# Side-chain preferences of a nanobody designed against HPr

## The starting interface

The starting design is a nanobody (VHH) modelled against a largely helical face of the bacterial phosphocarrier protein HPr.

Target sequence: MRCVDLRIVNKLGLHARASSKFIQVARQFRCNIEIGVRDGELVDAKGILNLLTLAAGKGTVLTLRVNGEDEEDALEALKSIIADRFGEAE

Starting nanobody: QVQLQESGGGLVQAGGSLRLSCAVSGSISDDALLGWYRQAPGKQREFVASIFSDGQEFYRDSVKGRFTISRDNAKNTVYLQMNSLKPEDTAVYYCNAVDNAGILSGTFYDYWGQGTQVTVSS

Predicted starting complex, target first:
């Protein structure tokens, strides 16, 4: 099990398209993936409503928890899309 | 009805190269995530690489620098160029697509190919 804090760095944050990309990547992996605002409740990261309800804007720190055999691959992929602003120019 | 068809597998000596192709037939959204997985005998299916239509790429650490994923959106085809192959890369390779039914629908579809065998001899 891995648990890390990640900062949202894209201008629009976890809006609908960014959340969809996050879920598409998360669904590639079999492990349990949970996400929440730091110090908040963690929810299933493979659900679009859960991500949209976070309303995470630029600068928000999220806690990401992954647990399963492919947890390291999942963590690496999800850290990468966040650091790359979900492919957005800003 | 979406179907994924892999090709390009085969037998190759260690240090060699292969190029896999996956043709996507049927209706899939422009923002679908396309990718490759592999499964060796007695092991779980594991992630290899994936690519979005905007060119954003992701790789398993053990293949970074050796494998390159690419896609041709006009042909609805995704490729995996595999260089510097090792016996540990021996597996059935599966094409995968993760598509959404529309951003607000909340529904995502997973599509899988039937697989193509890659065998790397020492």
């Amino acid at each position: 099990m891995r648990c890390v804090d990640l900062r949202i760095v894209n201008k629009l944050g976890l809006h609908a398209r960014a959340s969809s990309k996050f879920i598409q990547v998360a669904r590639q992996f079999r492990c349990n993936i949970e996400i929440g605002v730091r110090d908040g409740e963690l929810v299933d990261a493979k659900g679009i409503l859960n991500l949209l309800t976070l309303a995470a804007g630029k600068g928000t720190v999220l806690t990401l928890r992954v647990n399963g055999e492919d947890e390291e691959d999942a963590l690496e992929a999800l850290k990468s899309i966040i650091a790359d602003r979900f492919g957005e120019a800003e | 009805q979406v179907q994924l068809q892999e090709s390009g597998g085969g037998l190759v000596q260690a240090g060699g190269s292969l190029r896999l192709s996956c043709a996507v037939s049927g209706s899939i959204s422009d923002d679908a995530l396309l990718g490759w997985y592999r499964q060796a005998p007695g092991k779980q299916r594991e992630f290899v690489a994936s690519i979005f239509s905007d060119g954003q790429e992701f790789y398993r650490d053990s293949v970074k620098g050796r494998f390159t994923i690419s896609r041709d959106n006009a042909k609805n085809t995704v490729y995996l160029q595999m260089n510097s192959l090792k016996p540990e890369d021996t597996a059935v390779y599966y094409c995968n697509a993760v598509d959404n039914a529309g951003i607000l629908s909340g529904t995502f579809y997973d599509y899988w190919g039937q697989g193509t065998q890659v065998t790397v001899s020492s």

Residues are numbered sequentially along each chain, not by an antibody scheme. All structures are computed, and each change's effect on binding is likewise judged by calculation rather than measurement.

The nanobody sits along the target helix carrying Gln24, Val25, Arg27 and Gln28. Leu33 of CDR1, Phe52 and Phe58 of CDR2, and Val98 and Phe108 of CDR3 rest against this helix, assisted by framework residues Tyr37 and Phe47. Around them, binder Asp31, Asp54, Arg60 and Asp110 form salt bridges with target Arg17, Lys21, Asp73 and Arg27, respectively. Each variant is built from and compared with the template, the best design up to that point.

## CDR1 and CDR3 around the central helix

L104P, in CDR3, is predicted to be strongly deleterious. Binder Leu104 has no persistent contact with the target, yet with proline the nanobody cannot be placed reliably. Proline restricts the backbone and removes an amide hydrogen, so it may distort the loop that presents neighbouring contact residues.

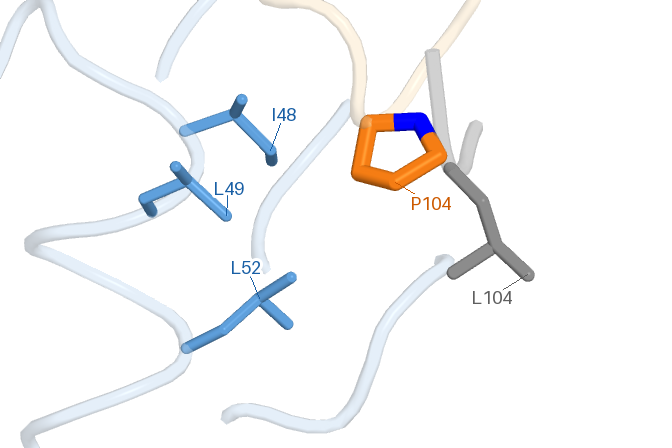
L104P near target Ile48, Leu49 and Leu52, with the old side chain in gray, the new one in orange and target residues in blue. Throughout, dashed lines are the polar contacts of just the one model drawn; the text goes by what most predictions agree on, which may be fewer bonds.

L33Y, in CDR1, ranks far worse than the template. Leucine lies against target Gln24, Val25 and Gln28, whereas tyrosine keeps only Gln24. The backbone hydrogen bond from binder Val98 to target Gln24 disappears, as does the salt bridge from binder Arg60 to target Asp73. The ring is probably too bulky for this central site and shifts the surrounding interface.

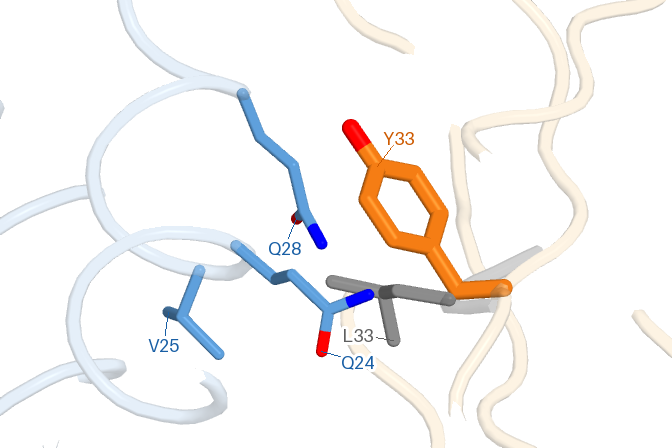
L33Y with target Gln24, Val25 and Gln28.

V98I, in CDR3, is predicted to be strongly beneficial and becomes the template. Isoleucine retains valine's backbone hydrogen bond to target Gln24 and its packing against Gln24 and Arg27, and also reaches Gln28. The added carbon plausibly fills space against the helix while preserving valine's branching next to the backbone.

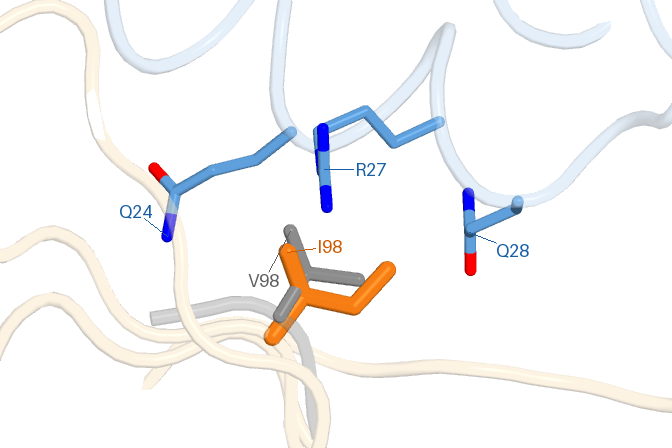
V98I with target Gln24, Arg27 and Gln28.

N100D, further along CDR3, ranks far worse. Both asparagine and aspartate hydrogen-bond to target Ser20, and the only contact lost is between binder Ile103 and target Arg17. These contacts explain little, although partly shielding a charged carboxylate from water may cost more than shielding a neutral amide.

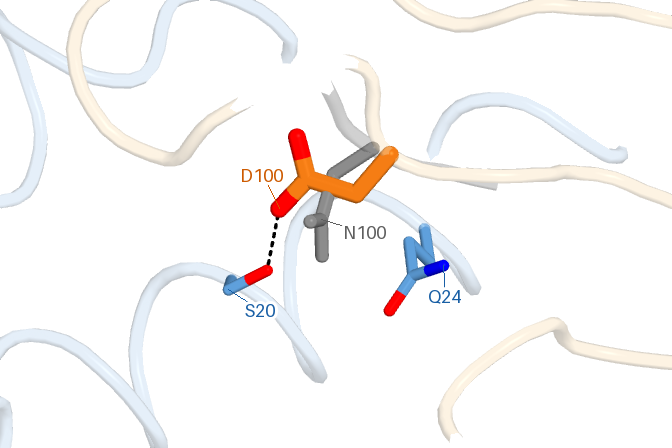
N100D beside target Ser20 and Gln24.

For A32S, in CDR1, the predicted effect is strongly deleterious. Either residue only grazes target Gln24, but contacts shift elsewhere. Binder Ile103 leaves target Ala16 and Arg17, binder Phe108 leaves target Ile23, and binder Arg45 approaches the similarly charged target Arg30, while binder Phe52 and Asn100 gain some packing. The hydroxyl may act indirectly, by altering how the loops sit.

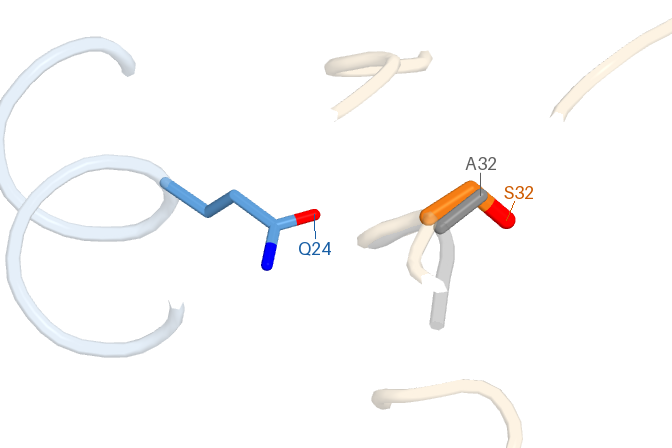
A32S beside target Gln24.

I98L ranks worse, so isoleucine stays. Leucine preserves the backbone hydrogen bond and packing with target Gln24 but gives up Arg27 and Gln28, and binder Asp110 loses its salt bridge to target Arg27. Because the two side chains are isomers, the difference points to shape: branching closer to the backbone appears to suit this site.

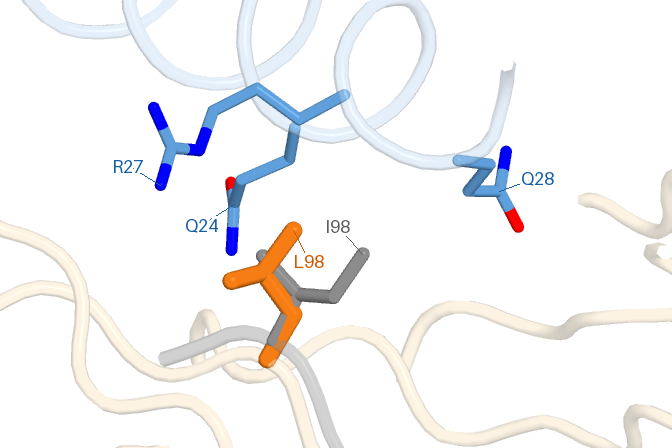
I98L with target Gln24, Arg27 and Gln28.

S105L, in CDR3, is predicted to be beneficial and is carried forward with V98I. Neither serine nor leucine engages the target consistently. Nearby, binder Ile103 exchanges target Ala16 and Arg17 for Ile48, a well-matched hydrophobic partner. The gain may come from a repositioned loop, but no direct contact accounts for it.

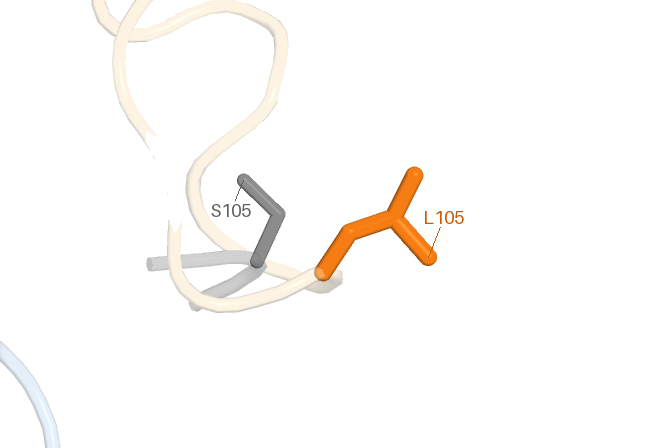
S105L, with no target residue close enough to be drawn.

## CDR2 and CDR3 on the flanks of the helix

F52D, in CDR2, ranks far worse. Phenylalanine covers target Lys21, Gln24 and Val25, whereas the aspartate variant yields no dependable model of the complex. Although a carboxylate could in principle pair with the lysine, this patch seems to need a broad side chain lying across its hydrocarbon portions.

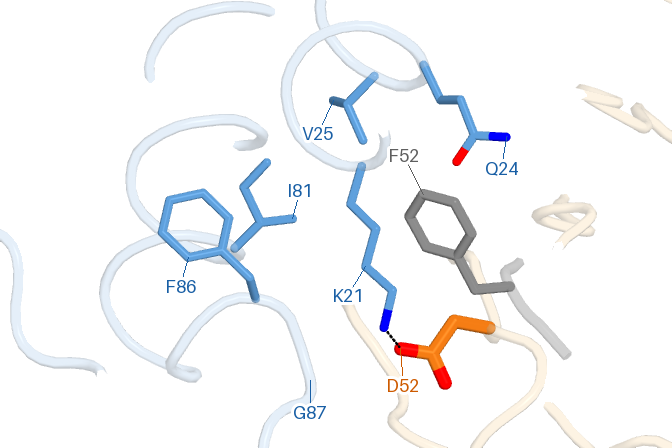
F52D with target Lys21, Gln24, Val25, Ile81, Phe86 and Gly87.

F108L, in CDR3, is predicted to be neutral, and the template keeps phenylalanine. Leucine still meets target Ile23, Gln24 and Arg27, though no longer Ser20. Changes elsewhere are mixed: for example, binder Asp31 gains packing with target Arg17, while binder Ile98 loses it with target Arg27. A smaller hydrophobic residue apparently does much the same job as the ring.

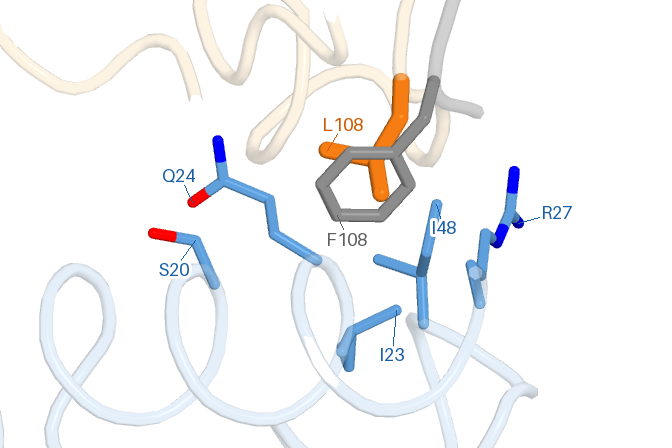
F108L with target Ser20, Ile23, Gln24, Arg27 and Ile48.

Q56S, in CDR2, ranks about level with the template and is not adopted. In this template, glutamine hydrogen-bonds to the backbone of target Gly87, while the shorter serine only skims Asp84 and Gly87. Binder Tyr37 also loses its hydrogen bond to the backbone of target Gln28. Neither bond appears to contribute much.

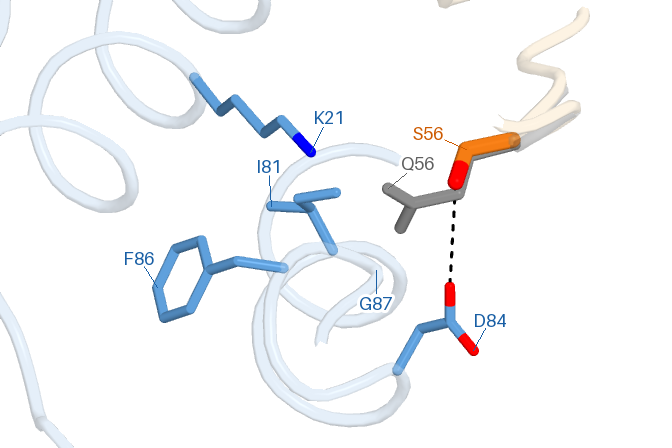
Q56S with target Lys21, Ile81, Asp84, Phe86 and Gly87.

D110W, in CDR3, is predicted to be deleterious. Aspartate forms a salt bridge with target Arg27; tryptophan instead leans against that arginine, which loses contact with binder Ile98. Aromatic rings can interact well with arginine, but here a compact, oppositely charged partner seems preferable.

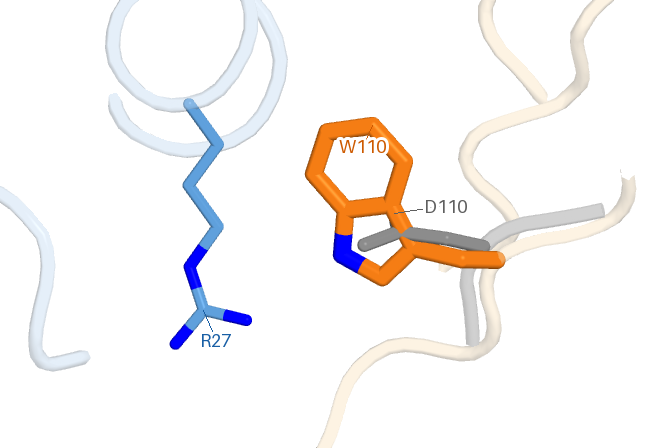
D110W beside target Arg27.

F108W ranks far worse. Tryptophan touches the same target residues as phenylalanine, namely Ser20, Ile23, Gln24 and Arg27, while binder Gln56 moves its hydrogen bond from target Gly87 to Asp84. The contacts do not explain so large a drop. Since leucine is tolerated, the larger indole may exceed the space available.

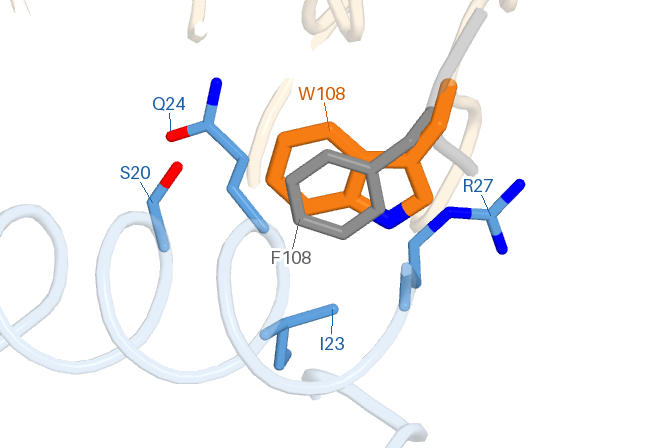
F108W with target Ser20, Ile23, Gln24 and Arg27.

## Aliphatic contacts of CDR1 and CDR3

I98V, which restores the starting residue, ranks worse. Valine maintains the backbone hydrogen bond and packing with target Gln24, but in this template reaches neither Arg27 nor Gln28. Together with the leucine variant, this suggests that both the size and the branching of isoleucine matter.

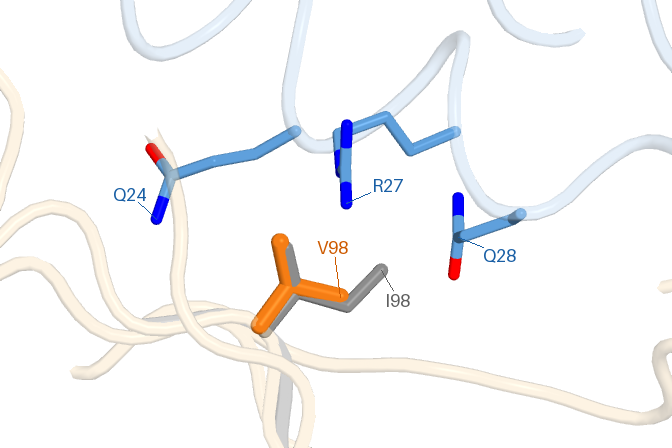
I98V with target Gln24, Arg27 and Gln28.

I103P, in CDR3, is predicted to be strongly deleterious. Isoleucine rests against target Ser20 and Ile48, whereas proline makes no lasting contact, and binder Phe108 also parts from target Ser20. Lost hydrophobic contact and a constrained backbone could both contribute; this variant does not separate them.

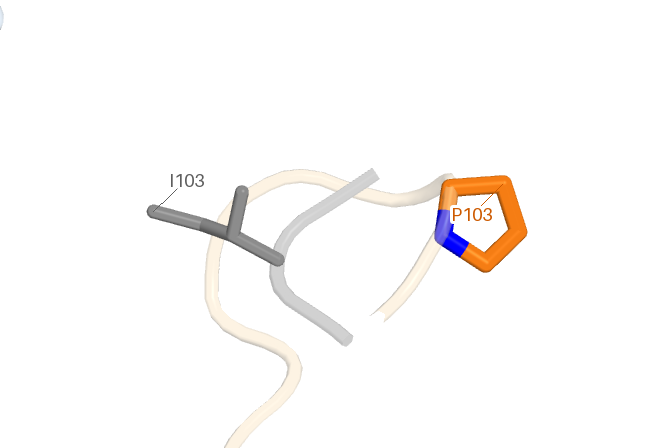
I103P, with the old binder superimposed on the new pose and no target residue close enough to be drawn.

L33H ranks far worse. Like tyrosine, histidine retains target Gln24 but loses Val25 and Gln28. Binder Ile98 forfeits both its backbone hydrogen bond and its packing with target Gln24, and binder Asp61 comes near the like-charged target Asp73. The similar effects of two flat, more polar side chains suggest that the site favors leucine's aliphatic shape.

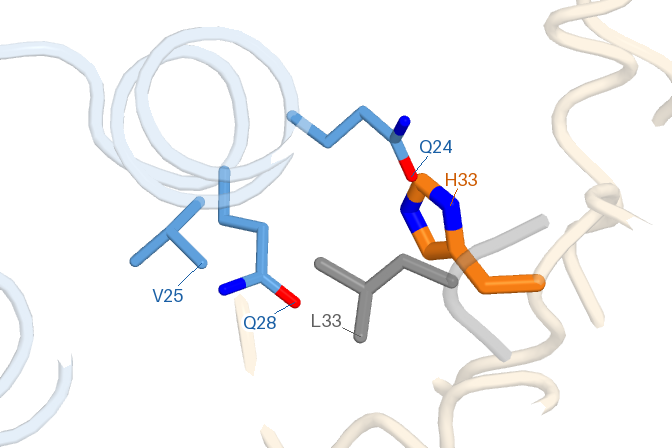
L33H with target Gln24, Val25 and Gln28.

## The CDR2 edge

Q56K is predicted to be beneficial and joins the template. In place of glutamine's hydrogen bond to the backbone of target Gly87, lysine hydrogen-bonds to target Ser80 and lies along Ser80 and Asp84. Its length and positive charge plausibly suit this acidic edge, although no salt bridge is modelled. The gain comes despite binder Asp54 approaching target Asp84, binder Tyr37 losing its hydrogen bond to target Gln28, and binder Ile103 leaving target Ser20.

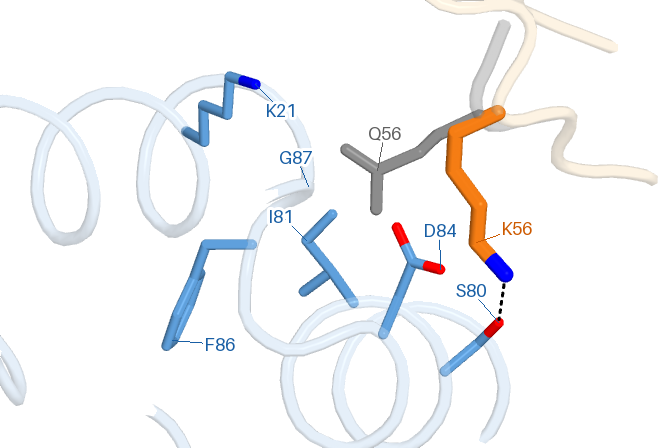
Q56K with target Lys21, Ser80, Ile81, Asp84, Phe86 and Gly87.

F52Y leaves the ranking essentially unchanged, so phenylalanine is retained. Tyrosine stays against target Lys21 and forms hydrogen bonds with its backbone and with target Gln24, but lacks phenylalanine's packing with Gln24 and Val25. Binder Ile103 regains target Ser20. These exchanges appear to balance, and the contrast with aspartate suggests that the ring is the useful feature.

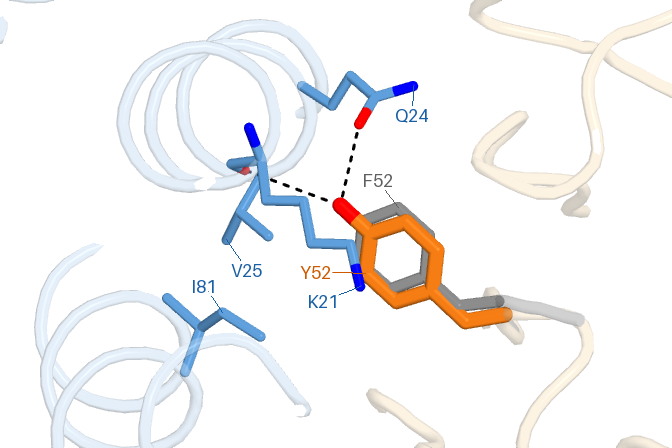
F52Y with target Lys21, Gln24, Val25 and Ile81.

## The resulting interface

The best design combines V98I, S105L and Q56K. It ranks far better than the starting nanobody, and its interface is predicted with confidence.

Final nanobody: QVQLQESGGGLVQAGGSLRLSCAVSGSISDDALLGWYRQAPGKQREFVASIFSDGKEFYRDSVKGRFTISRDNAKNTVYLQMNSLKPEDTAVYYCNAIDNAGILLGTFYDYWGQGTQVTVSS

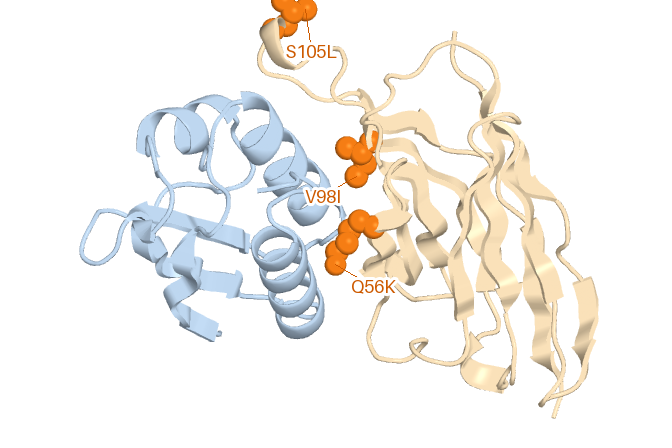
The final complex, with the target in pale blue, the binder in pale orange and side chains that differ from the start as orange spheres.

The predictions favor a closely fitted hydrophobic surface over the target helix from Ser20 to Gln28, centred on Gln24. Among the binder residues tested, leucine is preferred at position 33 and isoleucine at 98, where the backbone also hydrogen-bonds to target Gln24. Position 52 accepts phenylalanine or tyrosine, and position 108 phenylalanine or leucine. CDR3 does best with isoleucine at 103, facing target Ile48, and leucine at 105, whose benefit appears indirect.

Around this core, the favored binder residues are a neutral Asn100 beside target Ser20, an acidic Asp110 opposite target Arg27, and a long, basic Lys56 along target Ser80 and Asp84. The predictions argue against proline at binder positions 103 and 104, polar rings at 33, aspartate at 52 and 100, tryptophan at 108 and 110, and serine in place of Ala32.